# Mutating a nanobody against a DUF465 domain-containing protein

The target is a DUF465 domain-containing protein from Acidobacteriota.

Target sequence, possibly a single domain of the protein: MDKTERLREELMRIDPEFRELAREHRRYEERLSELAALPFPSDEEQLEEITLKKKKLAIKDQMHAIILRYQKAQERAH

Starting nanobody, numbered sequentially along the chain: DVQLQASGGGSVQAGGSLRLSCVASQNISSFVYMGWYRQVPGSQRERVALIFDGGTLYAGSVEGRFTISRDNAKNSIYLQMNNLKPEDSAVYYCRAKLLGDYWGQGTQVTVSS

Here is the predicted structure of the unmutated complex.
Amino acid sequence: MDKTERLREELMRIDPEFRELAREHRRYEERLSELAALPFPSDEEQLEEITLKKKKLAIKDQMHAIILRYQKAQERAH
Amino acid sequence: DVQLQASGGGSVQAGGSLRLSCVASQNISSFVYMGWYRQVPGSQRERVALIFDGGTLYAGSVEGRFTISRDNAKNSIYLQMNNLKPEDSAVYYCRAKLLGDYWGQGTQVTVSS
Repeated sequence: MDKTERLREELMRIDPEFRELAREHRRYEERLSELAALPFPSDEEQLEEITLKKKKLAIKDQMHAIILRYQKAQERAH
Repeated sequence: DVQLQASGGGSVQAGGSLRLSCVASQNISSFVYMGWYRQVPGSQRERVALIFDGGTLYAGSVEGRFTISRDNAKNSIYLQMNNLKPEDSAVYYCRAKLLGDYWGQGTQVTVSS
């Protein structure tokens, strides 16, 4: 298991704020899967898909930033 | 040991503004994130806002009215609270996340109608 994945799993265990971000990311993933399955999406559904893709990317970037800062904090304690 | 000192609370009428400050005893650029939480007696402490590298998060009830910011040179974070409502009345706490959690003592915000 690489270091980034180990830190992600640790943060999932110990940090409620990190868990909330992960939950929102999963919620967006699930809604995007539903939208992708539509044969004839409306204009509103197309806009929702674009919006959710942006929100999902932002959450992924936010979670990665938290992992990197947590790694730095661990290295300083070493 | 990280020490956090919150200030800036007070009493205002609805529609008013307050700015909370939280000063840390060490360089805040080393923290994983910092934030503001609030608590009304008899309820759980709730997240108001977080700030970290890459962005900010707000509770839905305060989005558009509150702004969290930080000043690394002063080892401080701030919460600008505009258009205050009676339901914003609470004790506000600042928090810093490193390997563990550090909390300041609270500062009371009271909004009268």

All structures here, and all judgments of whether a mutation strengthens, weakens or preserves binding, are computed rather than measured.

## Trial 1: I28T, V32Y, F52P and D53K

The starting nanobody is the first baseline. In its CDR1, I28 grazes target R69 and V32 packs against target I66, R69 and Y70. In CDR2, F52 rests on target Q62 and D53 forms a salt bridge with R69.

Predicted binding is much weaker with the four mutations, and the variant cannot be placed reliably on the target. Lysine may repel R69, tyrosine may crowd the space valine fills, and proline may distort CDR2, but their effects cannot be separated.

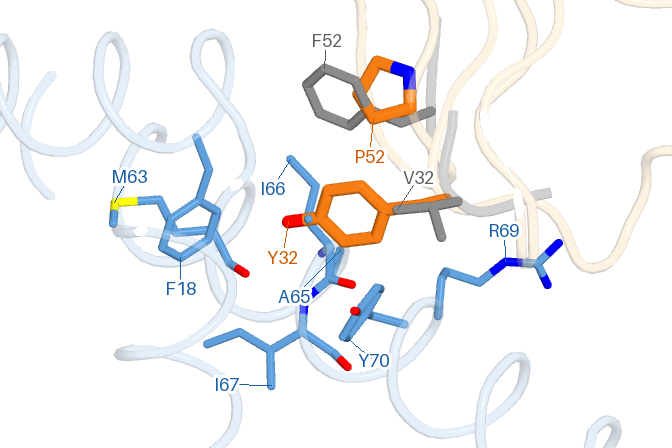
V32Y and F52P overlaid on the baseline pose near target A65, I66, R69 and Y70, with old side chains gray, new ones orange and target residues blue. Each close-up shows one of several predicted models, with close polar atoms joined by dashes; the text goes by what most predictions agree on, which may be fewer bonds.

## Trial 2: S29D, G54E, T56S and L57I

Binder S29, in CDR1, has a backbone hydrogen bond with target R69. In CDR2, G54 and T56 brush target Q62, while L57 leans on target L21.

Predicted binding is improved, and all four mutations enter the baseline. D29 keeps the backbone bond, E54 lightly touches target D61 and A65, S56 has no lasting contact, and I57 skims L21 and Q62. Binder D53 now packs against R69 as well as pairing with its charge. Extra negative charge near that arginine may help, though no single mutation can take the credit.

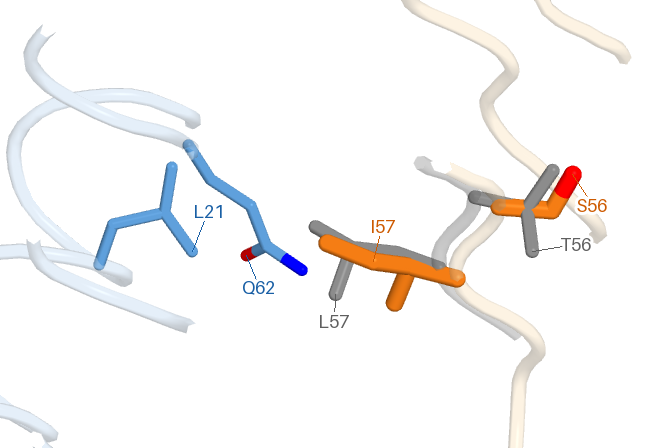
L57I and T56S beside target L21 and Q62.

## Trial 3: S30K, F52W, R95H and L99I

Binder S30 sits at the edge of target R69 and R76, and F52 contacts target Q62. In CDR3, R95 makes a salt bridge with target D15, and L99 lies against target Y70, A73 and Q74.

This set is expected to reduce affinity sharply. The nanobody is modelled in a different pose, with W52 on target L47, I99 on target R27, Y28 and R31, and K30 just reaching target Y28 and K55. H95 has no stable partner. A lysine near two arginines, or the altered hydrophobic shapes, could disfavor the original site.

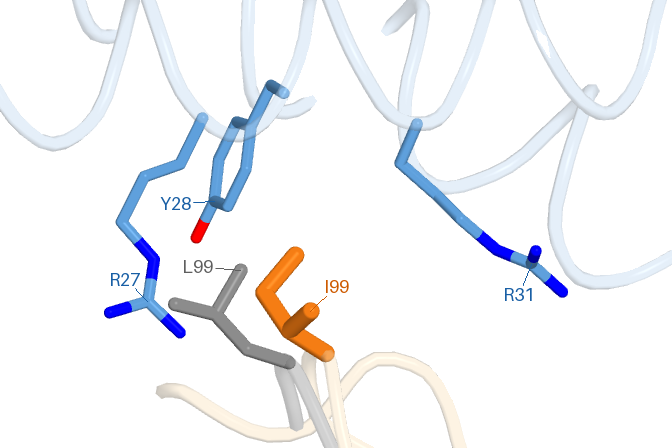
L99I with target R27, Y28 and R31, the baseline binder overlaid on the variant's pose.

## Trial 4: K97R

Binder K97, in CDR3, makes only glancing contact with target I14 and D15. Arginine keeps its positive charge.

Predicted binding is greatly reduced. R97 packs against D15, while binder S30 and F52 gain packing on target R76 and I66, respectively. These contacts do not explain the loss, a reminder that added contacts need not mean a better design.

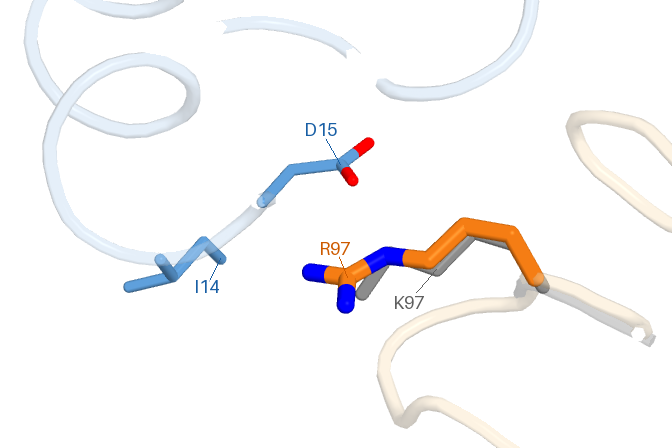
K97R next to target I14 and D15.

## Trial 5: L98S

Binder L98, in CDR3, rests on target A73, and the mutation makes it small and polar.

Predicted binding is weaker. S98 only grazes target Y70, and the salt bridge from binder R95 to target D15 disappears. Binder F52 gains packing on target L21 and I66, and I57 on L21. In this baseline, those gains may be too little to offset the contacts CDR3 gives up.

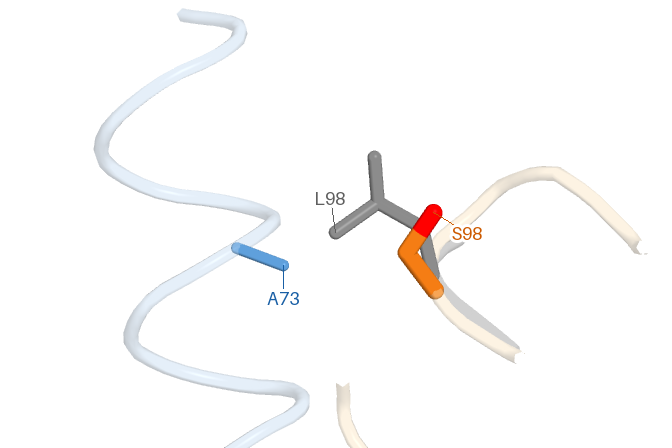
L98S and target A73.

## Trial 6: D29E and L98V

This pair lengthens binder D29, which has the backbone bond with target R69, and shortens L98, which covers target A73.

The mutations are expected to reduce affinity. E29 preserves the bond, but V98 leaves A73 and merely brushes target Y70. Binder F52 picks up target L21 and I66, and E54 settles against target D61. The resemblance to trial 5 suggests a cost from shortening residue 98 here, although D29E may contribute.

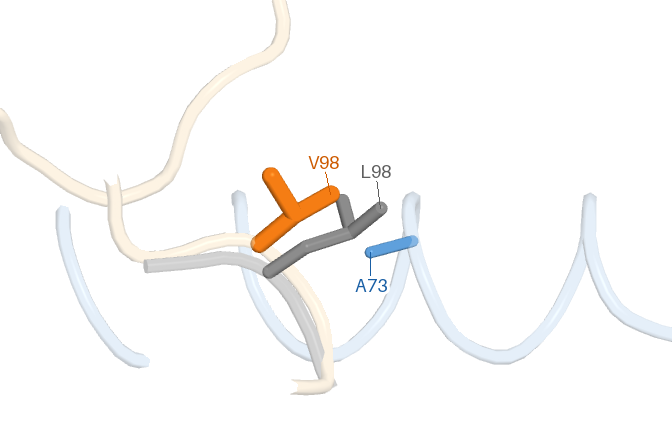
L98V shown with target A73.

## Trial 7: S30H, V32L, D53S and I57L

Binder V32 nestles among target I66, R69 and Y70, and D53 holds R69 through packing and a salt bridge. Binder S30 lightly touches target R69 and R76, as I57 does target L21 and Q62.

Predicted binding is reduced, and the pose shifts. H30 makes a backbone hydrogen bond with target K55, while L32 meets target E48, T51, L52 and K55. S53 has no steady partner, and L57 skims target L47. Binder Y33 loses target I66, and the R95 salt bridge breaks. Removing the charge at 53 and enlarging residue 32 plausibly loosens the hold around R69.

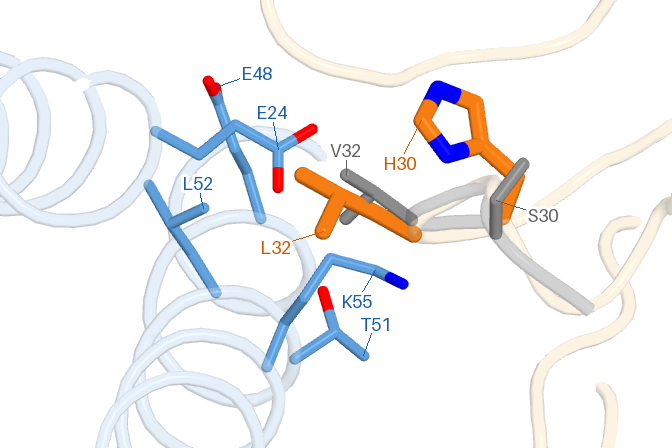
V32L and S30H with target E48, T51, L52 and K55, the baseline binder overlaid on the variant's pose.

## Trial 8: S30N

Binder S30, only just within reach of target R69 and R76, now changes alone, to asparagine.

Predicted binding is stronger, so N30 joins the baseline. It hydrogen-bonds to R76 and packs against it, and binder F52 adds contact with target I66. The longer, neutral side chain probably reaches the arginine more easily than serine, without bringing a repelling charge.

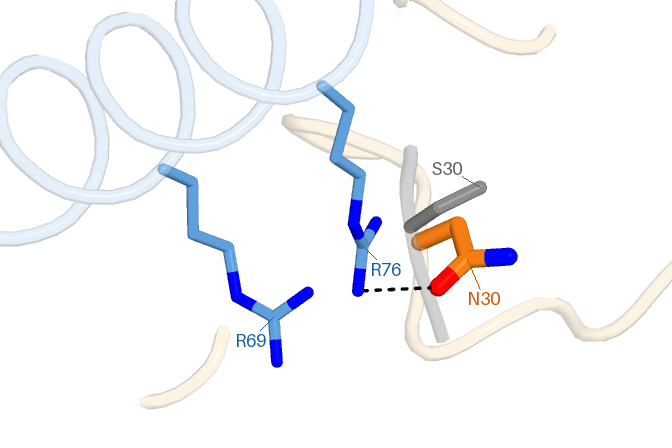
S30N beside target R69 and R76.

## Trial 9: N30R, E54G, S56T and L99G

In the new baseline, binder N30 engages target R76, E54 packs against target D61, and S56 brushes target Q62. Binder L99 covers target Y70, A73 and Q74.

Together the mutations make predicted binding far weaker, and no dependable pose emerges. Glycine at 99 removes a hydrophobic side chain, and arginine at 30 would put like charge beside R76. These seem likelier causes than the changes at 54 and 56, which restore the starting residues.

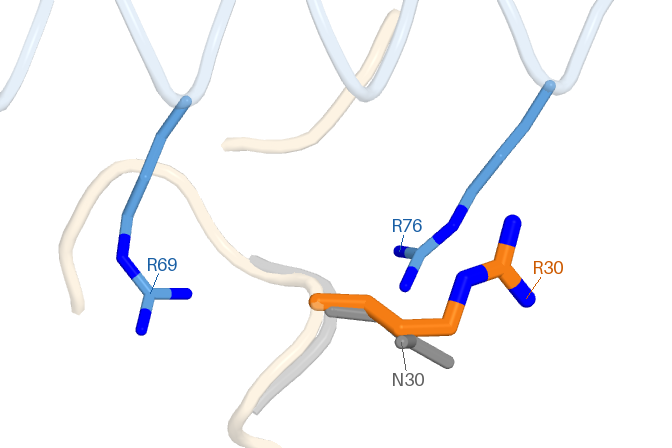
N30R overlaid on the baseline pose near target R69 and R76.

## Trial 10: L99R

Here binder L99 alone is replaced, putting a long, charged side chain where leucine meets target Y70, A73 and Q74.

A large drop in affinity is predicted, with no trustworthy placement of the nanobody. The tyrosine ring and alanine methyl group offer a nonpolar surface that probably suits leucine, whereas arginine would have to shed water without an acidic partner in that patch.

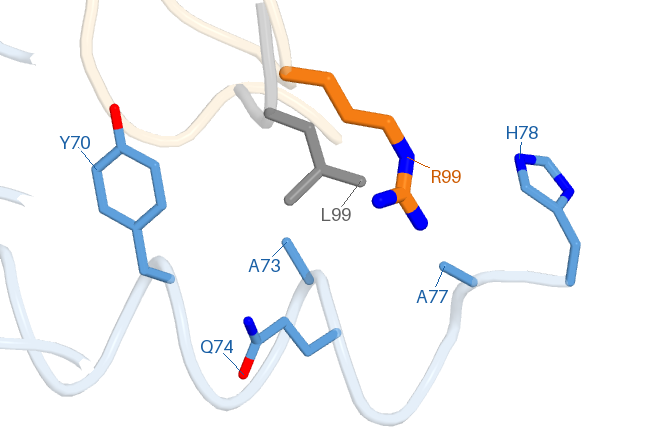
L99R among target Y70, A73, Q74, A77 and H78.

## Trial 11: N30S and F31I

Binder N30, hydrogen-bonded to target R76, returns to serine. Its neighbor F31, which has a backbone hydrogen bond with target R69, becomes isoleucine.

Predicted binding is reduced. S30 still packs against R76 but lacks the hydrogen bond, and I31 retains the bond with R69. Binder I28 gains its own backbone bond to R69, while E54 comes close to the like charge of target D61. Losing the R76 bond is a reasonable explanation given trial 8, but F31I may share the blame.

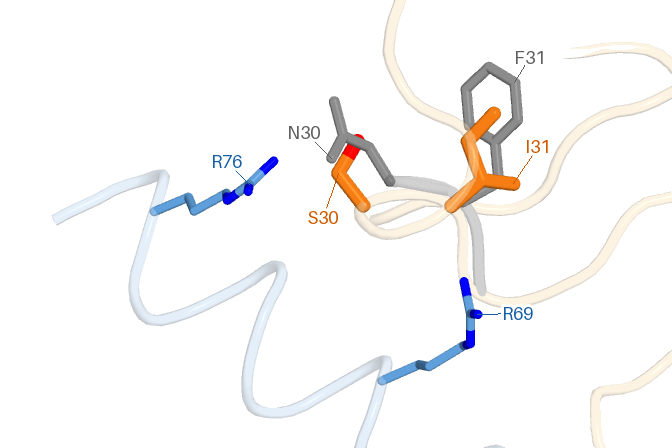
N30S and F31I with target R69 and R76.

## Trial 12: K97R

K97R is now tried on the baseline containing N30, where binder K97 still only grazes target I14 and D15.

Predicted binding is weaker, though the drop is smaller than in trial 4. R97 makes the same faint contacts, and binder R95 gains a salt bridge with target E17. The contacts again offer no explanation, but both backgrounds favor lysine.

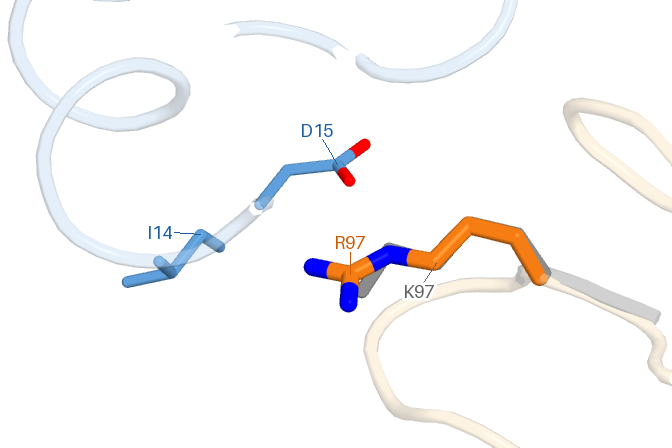
K97R near target I14 and D15.

## Trial 13: F31I

Binder F31, with its backbone bond to target R69, becomes isoleucine while N30 stays in place.

The mutation is expected to reduce affinity greatly, and the pose becomes uncertain. The ring may help shape CDR1 in a way that β-branched isoleucine cannot. Any such role seems to depend on context, since I31 keeps its backbone bond and is less costly alongside S30 in trial 11.

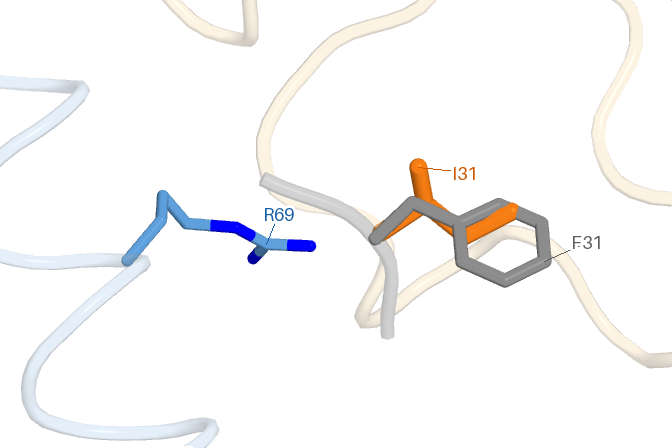
F31I beside target R69.

## Trial 14: I57Y and R95F

Aromatic residues replace binder I57, which skims target L21 and Q62, and R95, which forms the salt bridge with target D15.

Predicted binding is essentially unchanged, and the baseline stays. Neither ring finds a lasting contact. Binder framework residue R47 gains packing on target E17, and E54 sits near the negative charge of target D61. The R95 salt bridge therefore looks dispensable, unless other changes mask its loss.

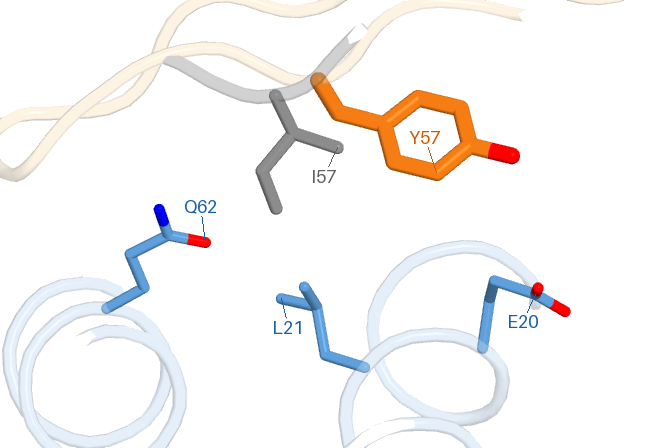
I57Y with target E20, L21 and Q62.

## Trial 15: F52N

Binder F52 lies against target Q62 and I66, and this mutation swaps its ring for a small polar amide.

The result is weaker predicted binding. The nanobody adopts another pose, in which N52 packs against target L47 and hydrogen-bonds to target T51. The original site probably needs a nonpolar side chain here to cover I66.

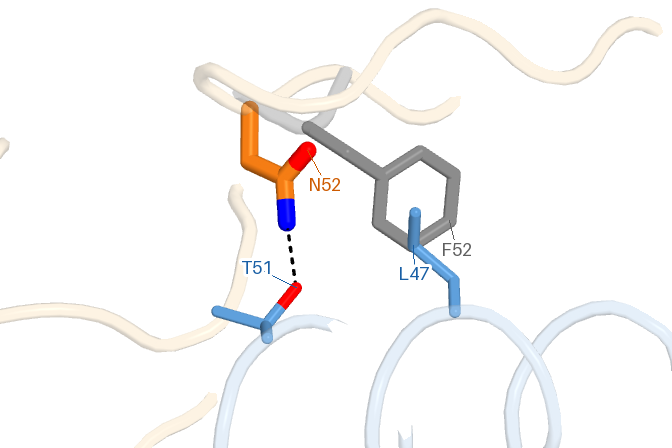
F52N with target L47 and T51, the baseline binder overlaid on the variant's pose.

## Trial 16: D29G, E54G, L98F and L99G

Binder D29 has its backbone bond with target R69, and E54 rests on target D61. In CDR3, L98 now only brushes target Y70 and A73, while L99 packs against both and Q74.

Predicted binding falls steeply, and no pose can be assigned with confidence. The glycines may make the loops too flexible, and losing the L99 side chain is a suspect shared with trial 9. The effect of F98 itself is unknown.

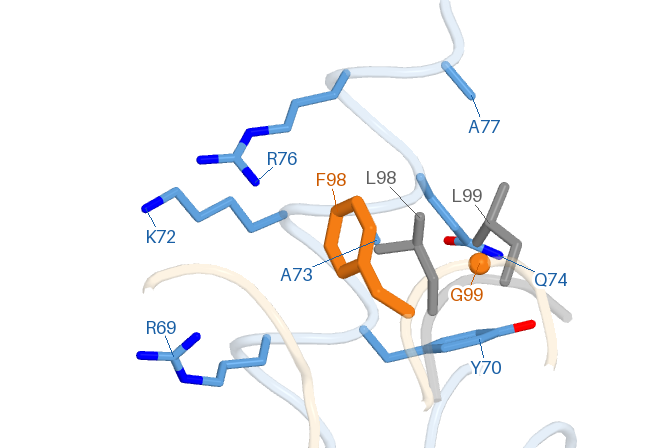
L99G and L98F overlaid on the baseline pose near target Y70, A73, Q74 and R76.

## Trial 17: L98A and L99Q

Only the two CDR3 leucines change: L98, at the fringe of target Y70 and A73, and L99, seated on those residues and Q74.

Predicted binding is much reduced, again without a reliable pose. Glutamine is close to leucine in size but polar, so the result fits a need for nonpolar character at 99. Trimming residue 98 could add to the loss.

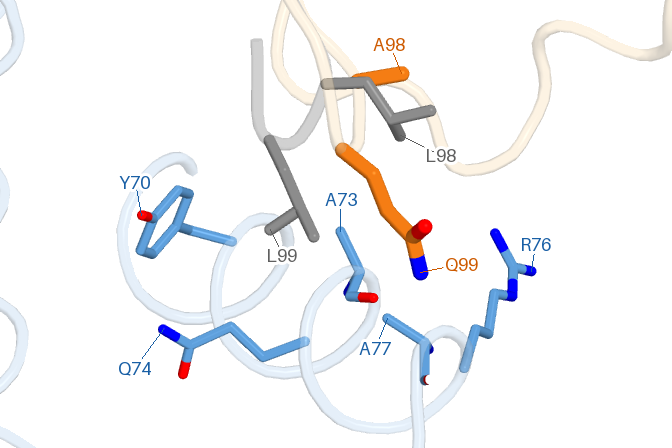
L99Q and L98A overlaid on the baseline pose near target Y70, A73, Q74 and A77.

## Trial 18: F52L and L98S

Leucine replaces binder F52, which contacts target Q62 and I66. Serine replaces binder L98, which lightly touches target Y70 and A73.

The pair is expected to enhance affinity, and both mutations are carried forward. Binder L52 keeps Q62 and I66, and S98 grazes Y70. Binder E54 gains packing on target A65, though it lies near the like charge of target D61. The R95 salt bridge and the packing of L99 on Y70 are lost.

Leucine may let CDR2 settle closer while keeping I66 covered. L98S may also cost less than in trial 5, because L98 is already less engaged in this baseline. Neither mutation is tested alone on it, so the gain belongs to the pair.

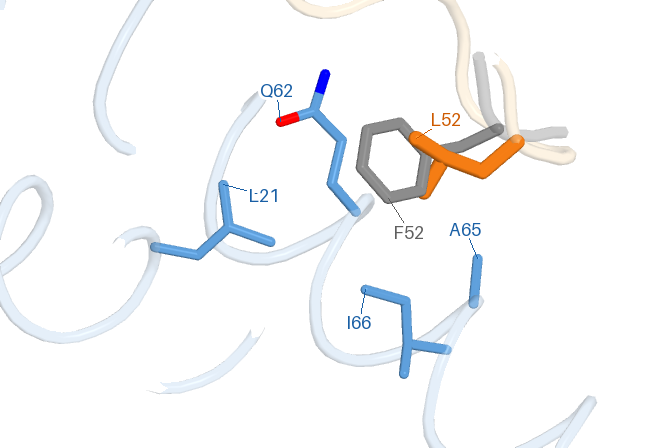
F52L among target L21, Q62, A65 and I66.

## Trial 19: L50I and E54D

Both mutations are conservative changes in CDR2. Binder L50 packs against target E17, and E54 lies along target D61, Q62 and A65.

Predicted binding is far weaker. I50 still contacts E17, but D54 scarcely reaches D61 and A65, and binder D53 loses its packing on target R69. Glutamate's extra length may provide packing that outweighs the nearby like charge, although β-branching at 50 could also disturb the loop.

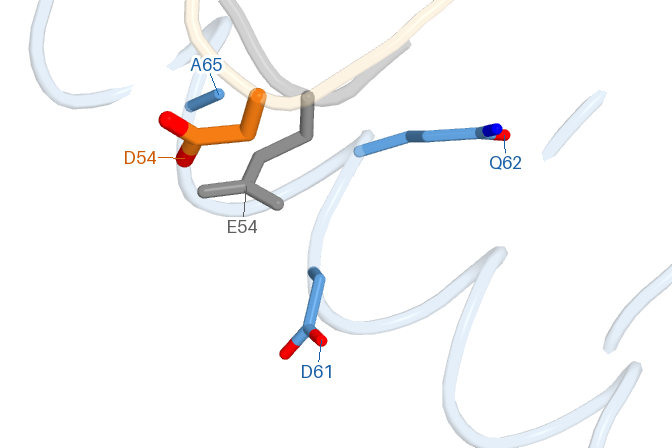
E54D beside target D61, Q62 and A65.

## The final design: S29D, S30N, F52L, G54E, T56S, L57I and L98S

The best design is the baseline from trial 18, which also carries the mutations of trials 2 and 8. Its predicted binding is much stronger than that of the starting nanobody, and its interface is modelled with confidence.

Final sequence: DVQLQASGGGSVQAGGSLRLSCVASQNIDNFVYMGWYRQVPGSQRERVALILDEGSIYAGSVEGRFTISRDNAKNSIYLQMNNLKPEDSAVYYCRAKSLGDYWGQGTQVTVSS

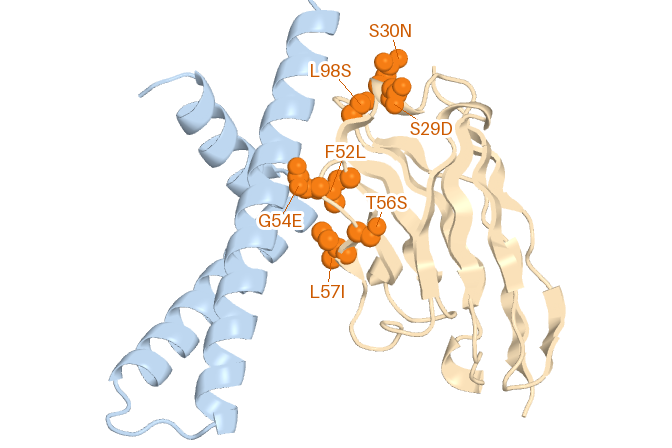
The whole final complex, with the target pale blue, the binder pale orange and side chains that differ from the start as orange spheres.

## What this target wants from a binder

The predictions favor a binder that surrounds target R69, using a salt bridge from D53, a backbone hydrogen bond from D29 and compact hydrophobic packing from V32. Nearby, they prefer asparagine to serine at binder position 30, against target R76.

They also favor nonpolar side chains along that helix, with binder L52 on target Q62 and I66, and L99 on target A73 and Q74. Glutamate at 54 and isoleucine at 57 extend the packing, though neither is tested alone. Target D15 and E17 are met by hydrogen bonds from binder Y33 and Y37, a salt bridge from R47 and packing from L50. Of these, only L50 is ever varied.

The clearest things to avoid, each predicted to weaken binding on its own, are L99R, F52N, F31I and K97R. Combinations that remove the acid at 53, put positive charge at 30 or shorten E54 also fare poorly. The predictions leave more freedom at binder position 95, whose salt bridge appears optional, and at 98, where tolerance for serine depends on the rest of the design.